User: The target is a helix-turn-helix transcriptional regulator from Lactobacillaceae.

Target sequence: MKRLRELRLENAETQLDLSVELDFDAQEISRYERGVVSPSLKRLIMIADYFDVSIDYLVGRSDER

Starting antibody Fv: VH: EVQLVESGGGLVKPGGSLRLSCAASGYTSEEDLIHWVRQAPGKGLEWIGYINDESHRTHYNEKFKTRFTISVDKAKNSAYLQMNSLRAEDTAVYYCTRTEDDAIELLYWGQGTLVTVSS VL: DIQMTQSPSSLSASVGDRVTITCRASEDTNENVAWYQQKPGKVPKLLIYDASTLQTGVPSRFSGTGSGTDYTLTISSLQPEDVATYFCQQWSKKQLTFGQGTKLEIK

Structure prediction before any mutation:
Amino acid sequence: MKRLRELRLENAETQLDLSVELDFDAQEISRYERGVVSPSLKRLIMIADYFDVSIDYLVGRSDER
Amino acid sequence: EVQLVESGGGLVKPGGSLRLSCAASGYTSEEDLIHWVRQAPGKGLEWIGYINDESHRTHYNEKFKTRFTISVDKAKNSAYLQMNSLRAEDTAVYYCTRTEDDAIELLYWGQGTLVTVSS
Amino acid sequence: DIQMTQSPSSLSASVGDRVTITCRASEDTNENVAWYQQKPGKVPKLLIYDASTLQTGVPSRFSGTGSGTDYTLTISSLQPEDVATYFCQQWSKKQLTFGQGTKLEIK
């Protein structure tokens, strides 16, 4: 997920930092960003809410946040 | 290529306070975490916590979060460990360490500074 | 609380021996495991990260394996300069935990 990396870097967060904030396993953010694993719908909602963006923006379906 | 130097260690009485410093030189990225780790003489390693040096977000080992505070001064490229209500069991060499990129492993280590808590 | 238990606590071996050190976590660490070497009077040095990836500059006689709760550091042919205490480290449930260490000596 290219936009996950962009949003994380806007917040000056490391992948570990974000994992702590979202209560995810340390490697999961890395796997989502690289596209190896897709987040569940529940996790997409959590991530979108954390960054205050739409799910469509987060997954690349829209340029509107 | 990061170099880390700890300072501020010394002898302190139980109940006292001490602030340790960690000066960094060389290139650092905005995404690095700075950790503090301690080692009692002849014992193993114990993680204290970390700080993100850009956002100032912190995260602690639950054992220490009421007595120890990590902070940074980005302008001086330095991190600090404030230790309060010190006890004899806090006697240790204190290391600052840094990750590289988004890693969890502790790649760069300073030489450590000794804190001795004794009457 | 996540516990890391290293085995053995100490070990004595001869030059050329194959040495194996294990770490057992109380819960699955999802391979977020690193290994460190601390030579006498020196600071810790990273050897292995992500359970099995060799850090740059570390001799190829060091290797790491494992998954789930069980992880192993192996020295394929022990050298005199490998006298050190070895620590495993894991990250799980927002905590970084070290094993208690394994002191390696040469016979």

Advisor: All structures and binding effects here are computed predictions, not experimental measurements.

User: What does L:W91Y do?

Advisor: The predicted effect is positive, and this variant becomes the baseline. The starting design has no reliable pose, whereas the variant docks with L:Y91, in CDR-L3, against target Q27. Tyrosine may fit this polar spot better than the bulkier tryptophan. Numbering is sequential along each chain; H: and L: mark the heavy and light chains, and unprefixed residues are the target's.

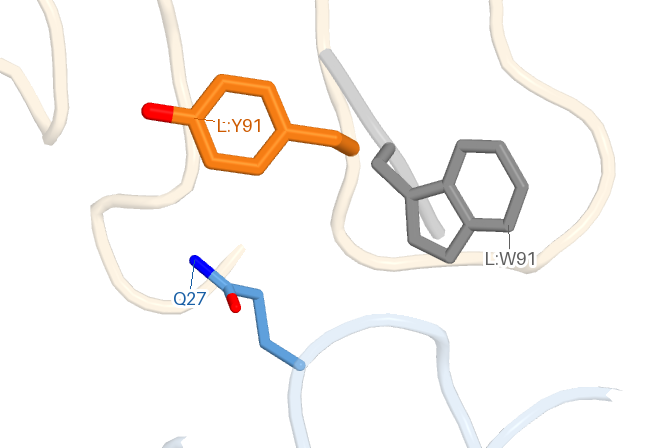
L:W91Y beside Q27, with the old side chain overlaid in gray, the new one in orange and target residues in blue. Throughout, dashed lines are the polar contacts of just the one model drawn; the text goes by what most predictions agree on, which may be fewer bonds.

User: How about H:L33Y+H:R57N?

Advisor: By the model, this variant is far less likely to bind. In the baseline, H:L33 in CDR-H1 rests against T14 and L16, and H:R57 in CDR-H2 forms a salt bridge with E21. The variant has no dependable pose. Asparagine cannot supply that charge and tyrosine may crowd the site, but the two effects cannot be separated.

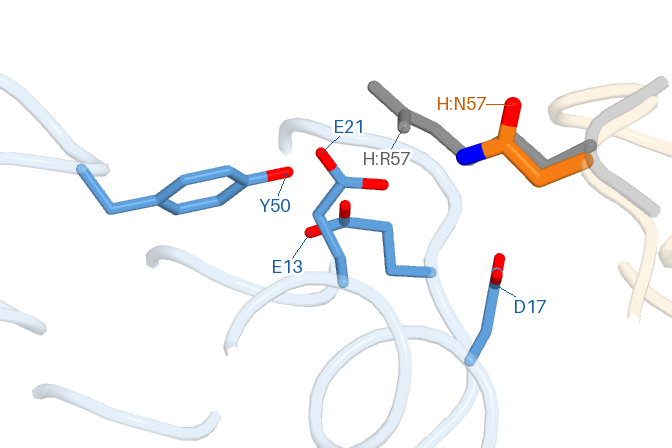
H:R57N overlaid on the baseline pose, near target E13, D17, E21 and Y50.

User: And L:S92Y+L:K94R?

Advisor: The predicted effect is strongly negative. L:S92 normally makes a backbone-to-backbone hydrogen bond with A26, while L:K94 lies against V20 and F24 and pairs with the charge of D23. After the mutations, the model cannot settle on a pose. Arginine keeps the positive charge, so side-chain size or shape at either position may be the problem.

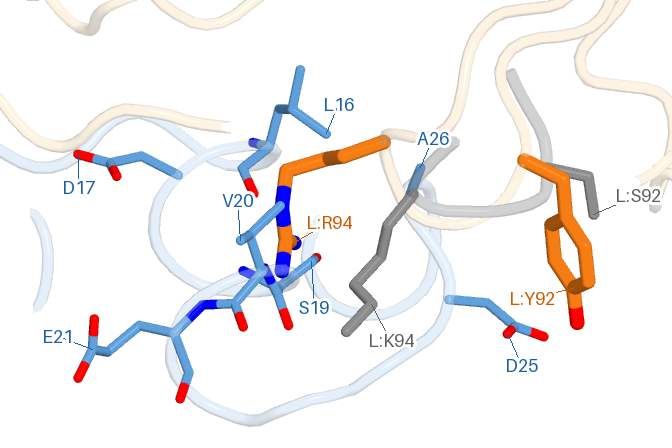
L:S92Y+L:K94R overlaid on the baseline pose, near V20, E21, D25 and A26.

User: What happens with L:Y91F?

Advisor: Binding becomes much less likely in the model. L:Y91 sits against Q27, and removing just its hydroxyl leaves no reliable pose. That suggests the hydroxyl matters, although no hydrogen bond from it to the target appears to explain why.

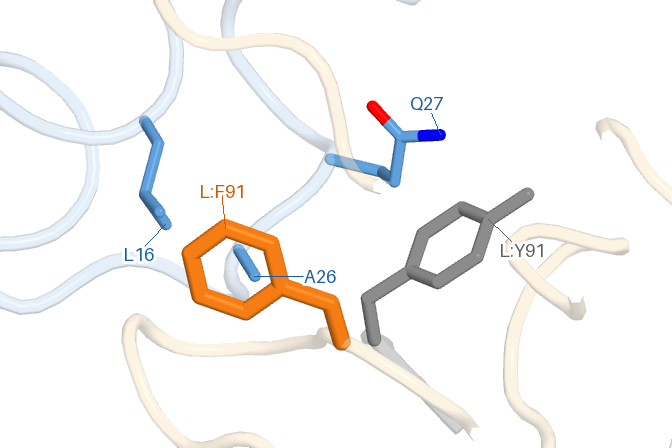
L:Y91F overlaid on the baseline pose, near L16, A26 and Q27.

User: What about H:L33S+H:S55Y?

Advisor: The pair has a large negative predicted effect. H:L33 covers T14 and L16, H:S55 only grazes A12 and D17, and the variant cannot be placed with confidence. Serine gives up nonpolar surface while tyrosine adds bulk to CDR-H2, and either could be responsible.

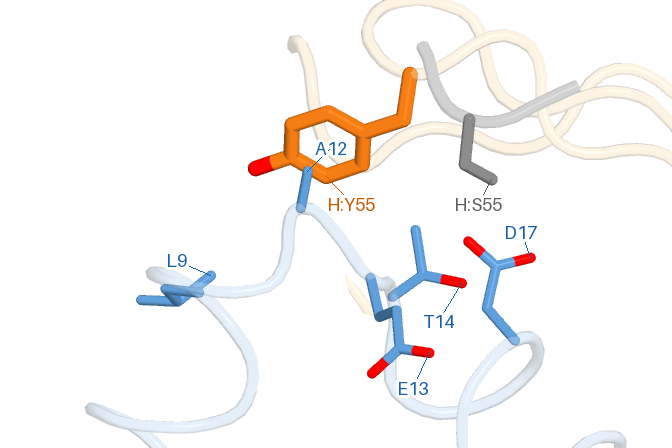
H:S55Y with L9, A12, E13, T14 and D17.

User: How does H:S55E fare?

Advisor: It is far less likely to bind, by the model. The serine's light contact with A12 and D17 gives way to an uncertain pose. Glutamate would bring a longer, negative side chain near the acidic E13 and D17, so repulsion is a plausible cause.

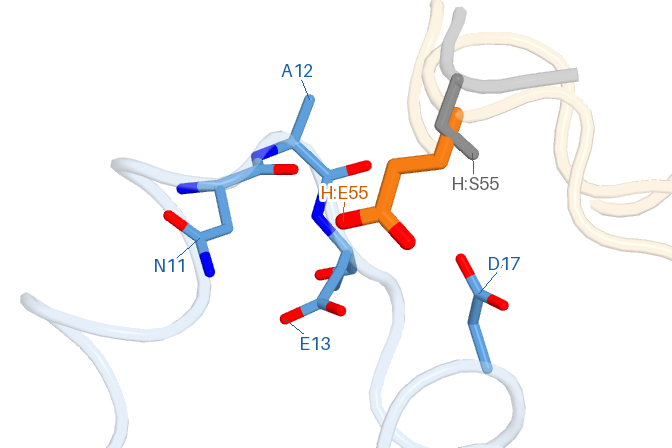
H:S55E overlaid on the baseline pose, near N11, A12, E13 and D17.

User: What comes of H:L33K+L:D50L?

Advisor: The prediction is strongly negative, and no trustworthy pose emerges. Lysine puts a charge where leucine meets T14 and L16, and L:D50L removes one from a CDR-L2 position that just brushes Q27. Neither mutation can be blamed individually.

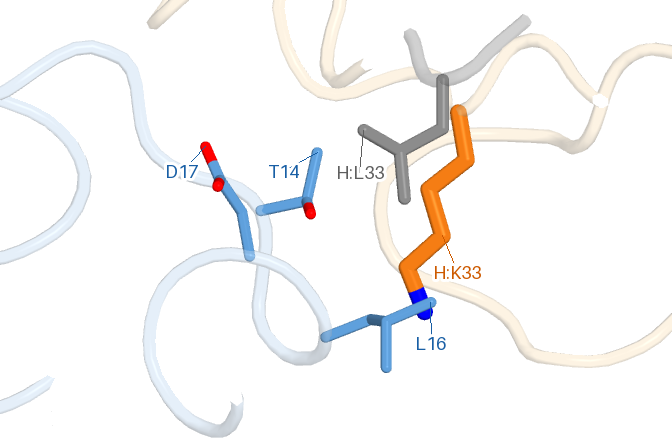
H:L33K overlaid on the baseline pose, near T14, L16 and D17.

User: And H:L33F alone?

Advisor: The model makes it much less likely to bind, so the baseline still carries only L:W91Y. Leucine's packing against T14 and L16 is replaced by no clear pose. Both side chains are hydrophobic, which suggests that a rigid aromatic ring is a poor fit here.

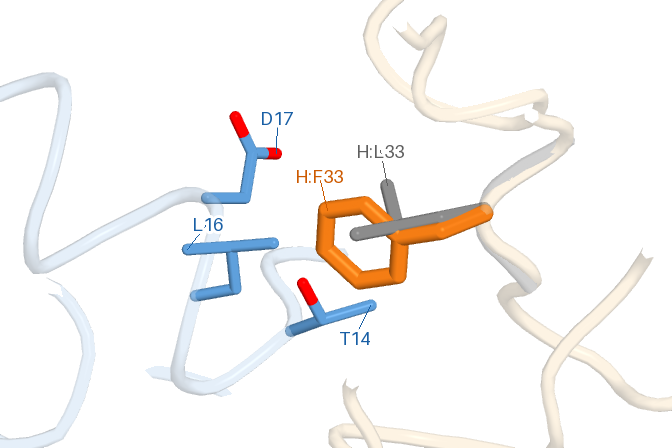
H:L33F overlaid on the baseline pose, near T14, L16 and D17.

User: What does L:N32D do?

Advisor: Its predicted effect is strongly positive, and it joins the baseline. In CDR-L1, asparagine touches Q27 and hydrogen-bonds to it. Aspartate loses that bond but keeps the packing and adds a salt bridge with R31. Nearby L:N30 now also leans on R31 and hydrogen-bonds to it through its backbone, while H:I104 loses contact with A26. A negative charge in nearly the same shape seems to anchor the loop to the arginine.

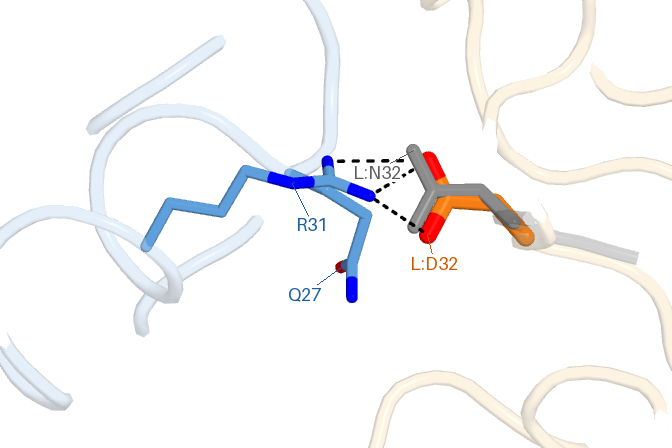
L:N32D with Q27 and R31.

User: What about H:L33N?

Advisor: This variant is more likely to bind, by the model, and becomes the baseline. Asparagine gives up leucine's contact with L16, but stays against T14 and hydrogen-bonds to it. H:Y50 also gains a hydrogen bond to D17, and H:R57 now packs against D17. A compact amide appears to suit the polar threonine better than a purely hydrophobic side chain.

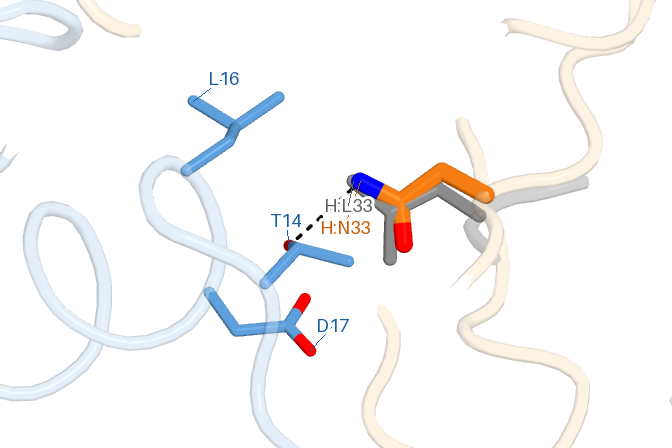
H:L33N with T14, L16 and D17.

User: How does H:N33T+H:Y50I compare?

Advisor: The predicted effect is negative and large. Threonine still touches T14 and isoleucine still touches L16, but the hydrogen bonds from H:N33 to T14 and from H:Y50 to D17 both disappear. H:E31 also loses contact with A12. Packing alone seems insufficient here, though each mutation's share is unknown.

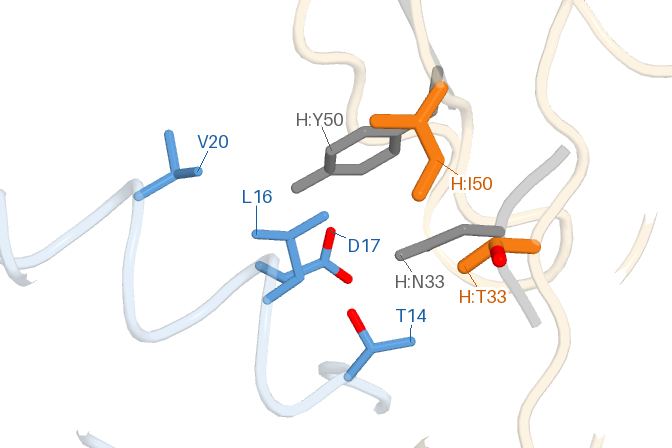
H:N33T+H:Y50I with T14, L16, D17 and V20.

User: What does L:S92Y do by itself?

Advisor: The predicted effect is about neutral, so the baseline keeps serine. The backbone bond to A26 survives, and tyrosine adds packing and a hydrogen bond with D25, perhaps offset by L:N30 losing its packing on R31. This hints that L:K94R caused the earlier pair's setback, but the baseline has changed since then.

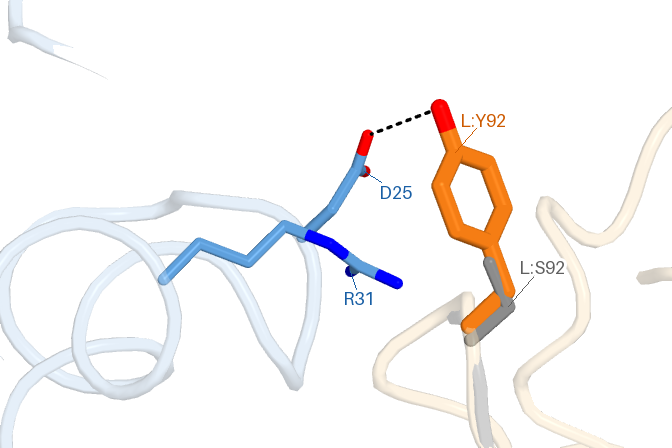
L:S92Y with D25 and R31.

User: And H:D101R+L:L96F?

Advisor: Together they have a positive predicted effect, and both enter the baseline. Neither original residue touches the target consistently. L:F96 now reaches L16, a natural hydrophobic partner, while H:R101 in CDR-H3 lies near R5, a like charge that would ordinarily repel it. The phenylalanine contact is easier to rationalize, but neither mutation is tested alone.

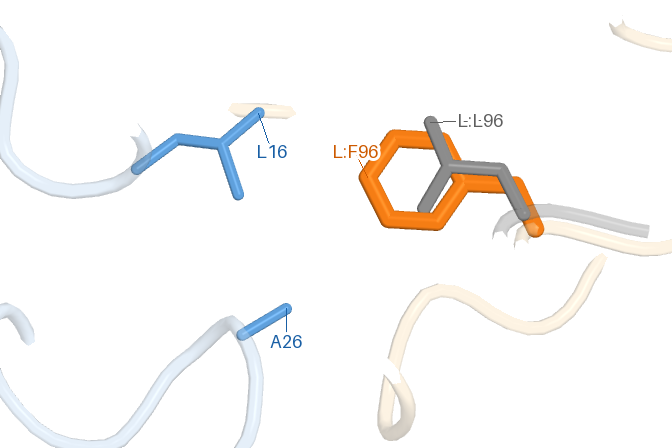
L:L96F with L16 and A26.

User: What happens with H:I104R?

Advisor: Binding is far less likely, according to the model. Isoleucine packs against L16 and Q27, whereas arginine contacts A26 instead. The interface shifts: H:E31, H:S55 and H:D102 lose their packing on L9, A12 and Q15, respectively. New contacts from H:Y50 to the D17 backbone and from L:N30 and L:S92 to Q27 do not compensate. A long, charged side chain probably suits the spot beside L16 poorly.

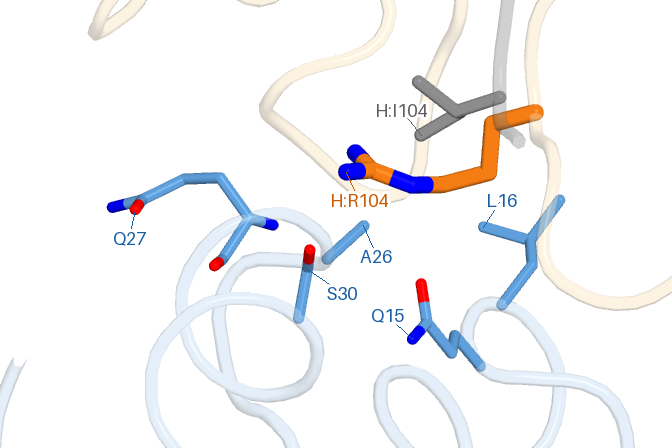
H:I104R with Q15, L16, A26, Q27 and S30.

User: How about H:E31T+H:N33K?

Advisor: The predicted effect is negative, and the baseline stands. H:E31 packs against L9, while threonine there only skims A12. Lysine at H:33 reaches both T14 and L16 but lacks asparagine's hydrogen bond to T14. Either loss could account for the decline.

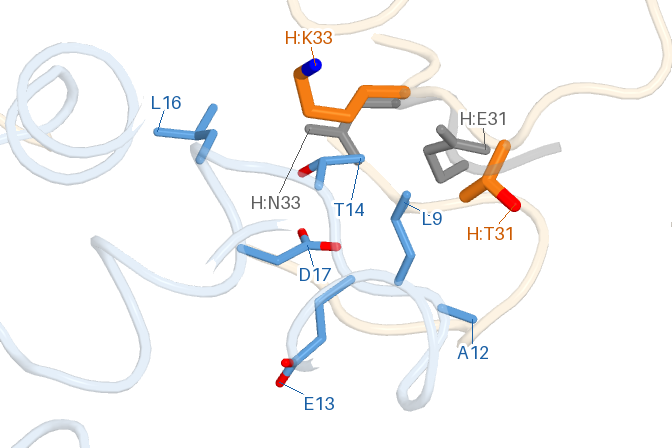
H:E31T+H:N33K with L9, A12, T14 and L16.

User: Which design is best overall, and what does this target want from a binder?

Advisor: The best carries L:W91Y+L:N32D+H:L33N+H:D101R+L:L96F. It has a confidently modelled interface and is predicted to be far more likely to bind than the starting design.

Final sequence: VH: EVQLVESGGGLVKPGGSLRLSCAASGYTSEEDNIHWVRQAPGKGLEWIGYINDESHRTHYNEKFKTRFTISVDKAKNSAYLQMNSLRAEDTAVYYCTRTERDAIELLYWGQGTLVTVSS VL: DIQMTQSPSSLSASVGDRVTITCRASEDTNEDVAWYQQKPGKVPKLLIYDASTLQTGVPSRFSGTGSGTDYTLTISSLQPEDVATYFCQQYSKKQFTFGQGTKLEIK

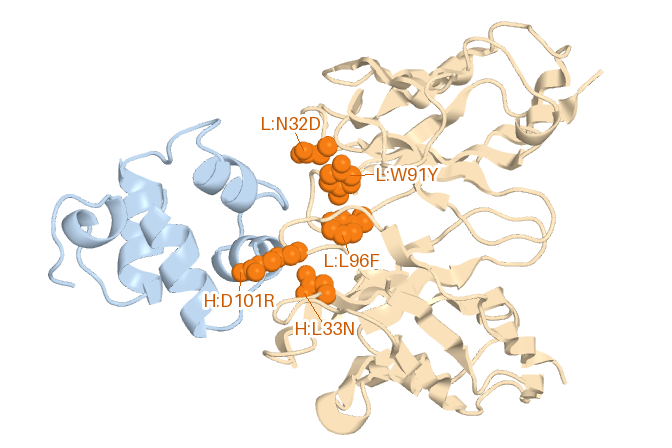
The final complex, with the target in pale blue, the binder in pale orange and side chains that differ from the start as orange spheres.

The predictions favor a hydrophobic patch around L16, supplied by H:I104, L:F96 and the ring of H:Y50, with hydrogen bonds beside it from H:N33 to T14 and from H:Y50 and H:N52 to D17. Against Q27, they prefer tyrosine at L:91 to tryptophan or phenylalanine.

Complementary charges complete the modelled interface. Acidic L:D32 meets R31, and H:D102 meets R5 and R8. Basic H:R57 pairs with E13 and E21, L:K93 with D25, and L:K94 with D23. Of these, only L:D32 is supported by a single mutation.

The predictions argue against phenylalanine at H:33, glutamate at H:55 and arginine at H:104, and against giving up the hydrogen bonds to T14 and D17. Extra contacts alone, as with L:S92Y, need not improve predicted binding.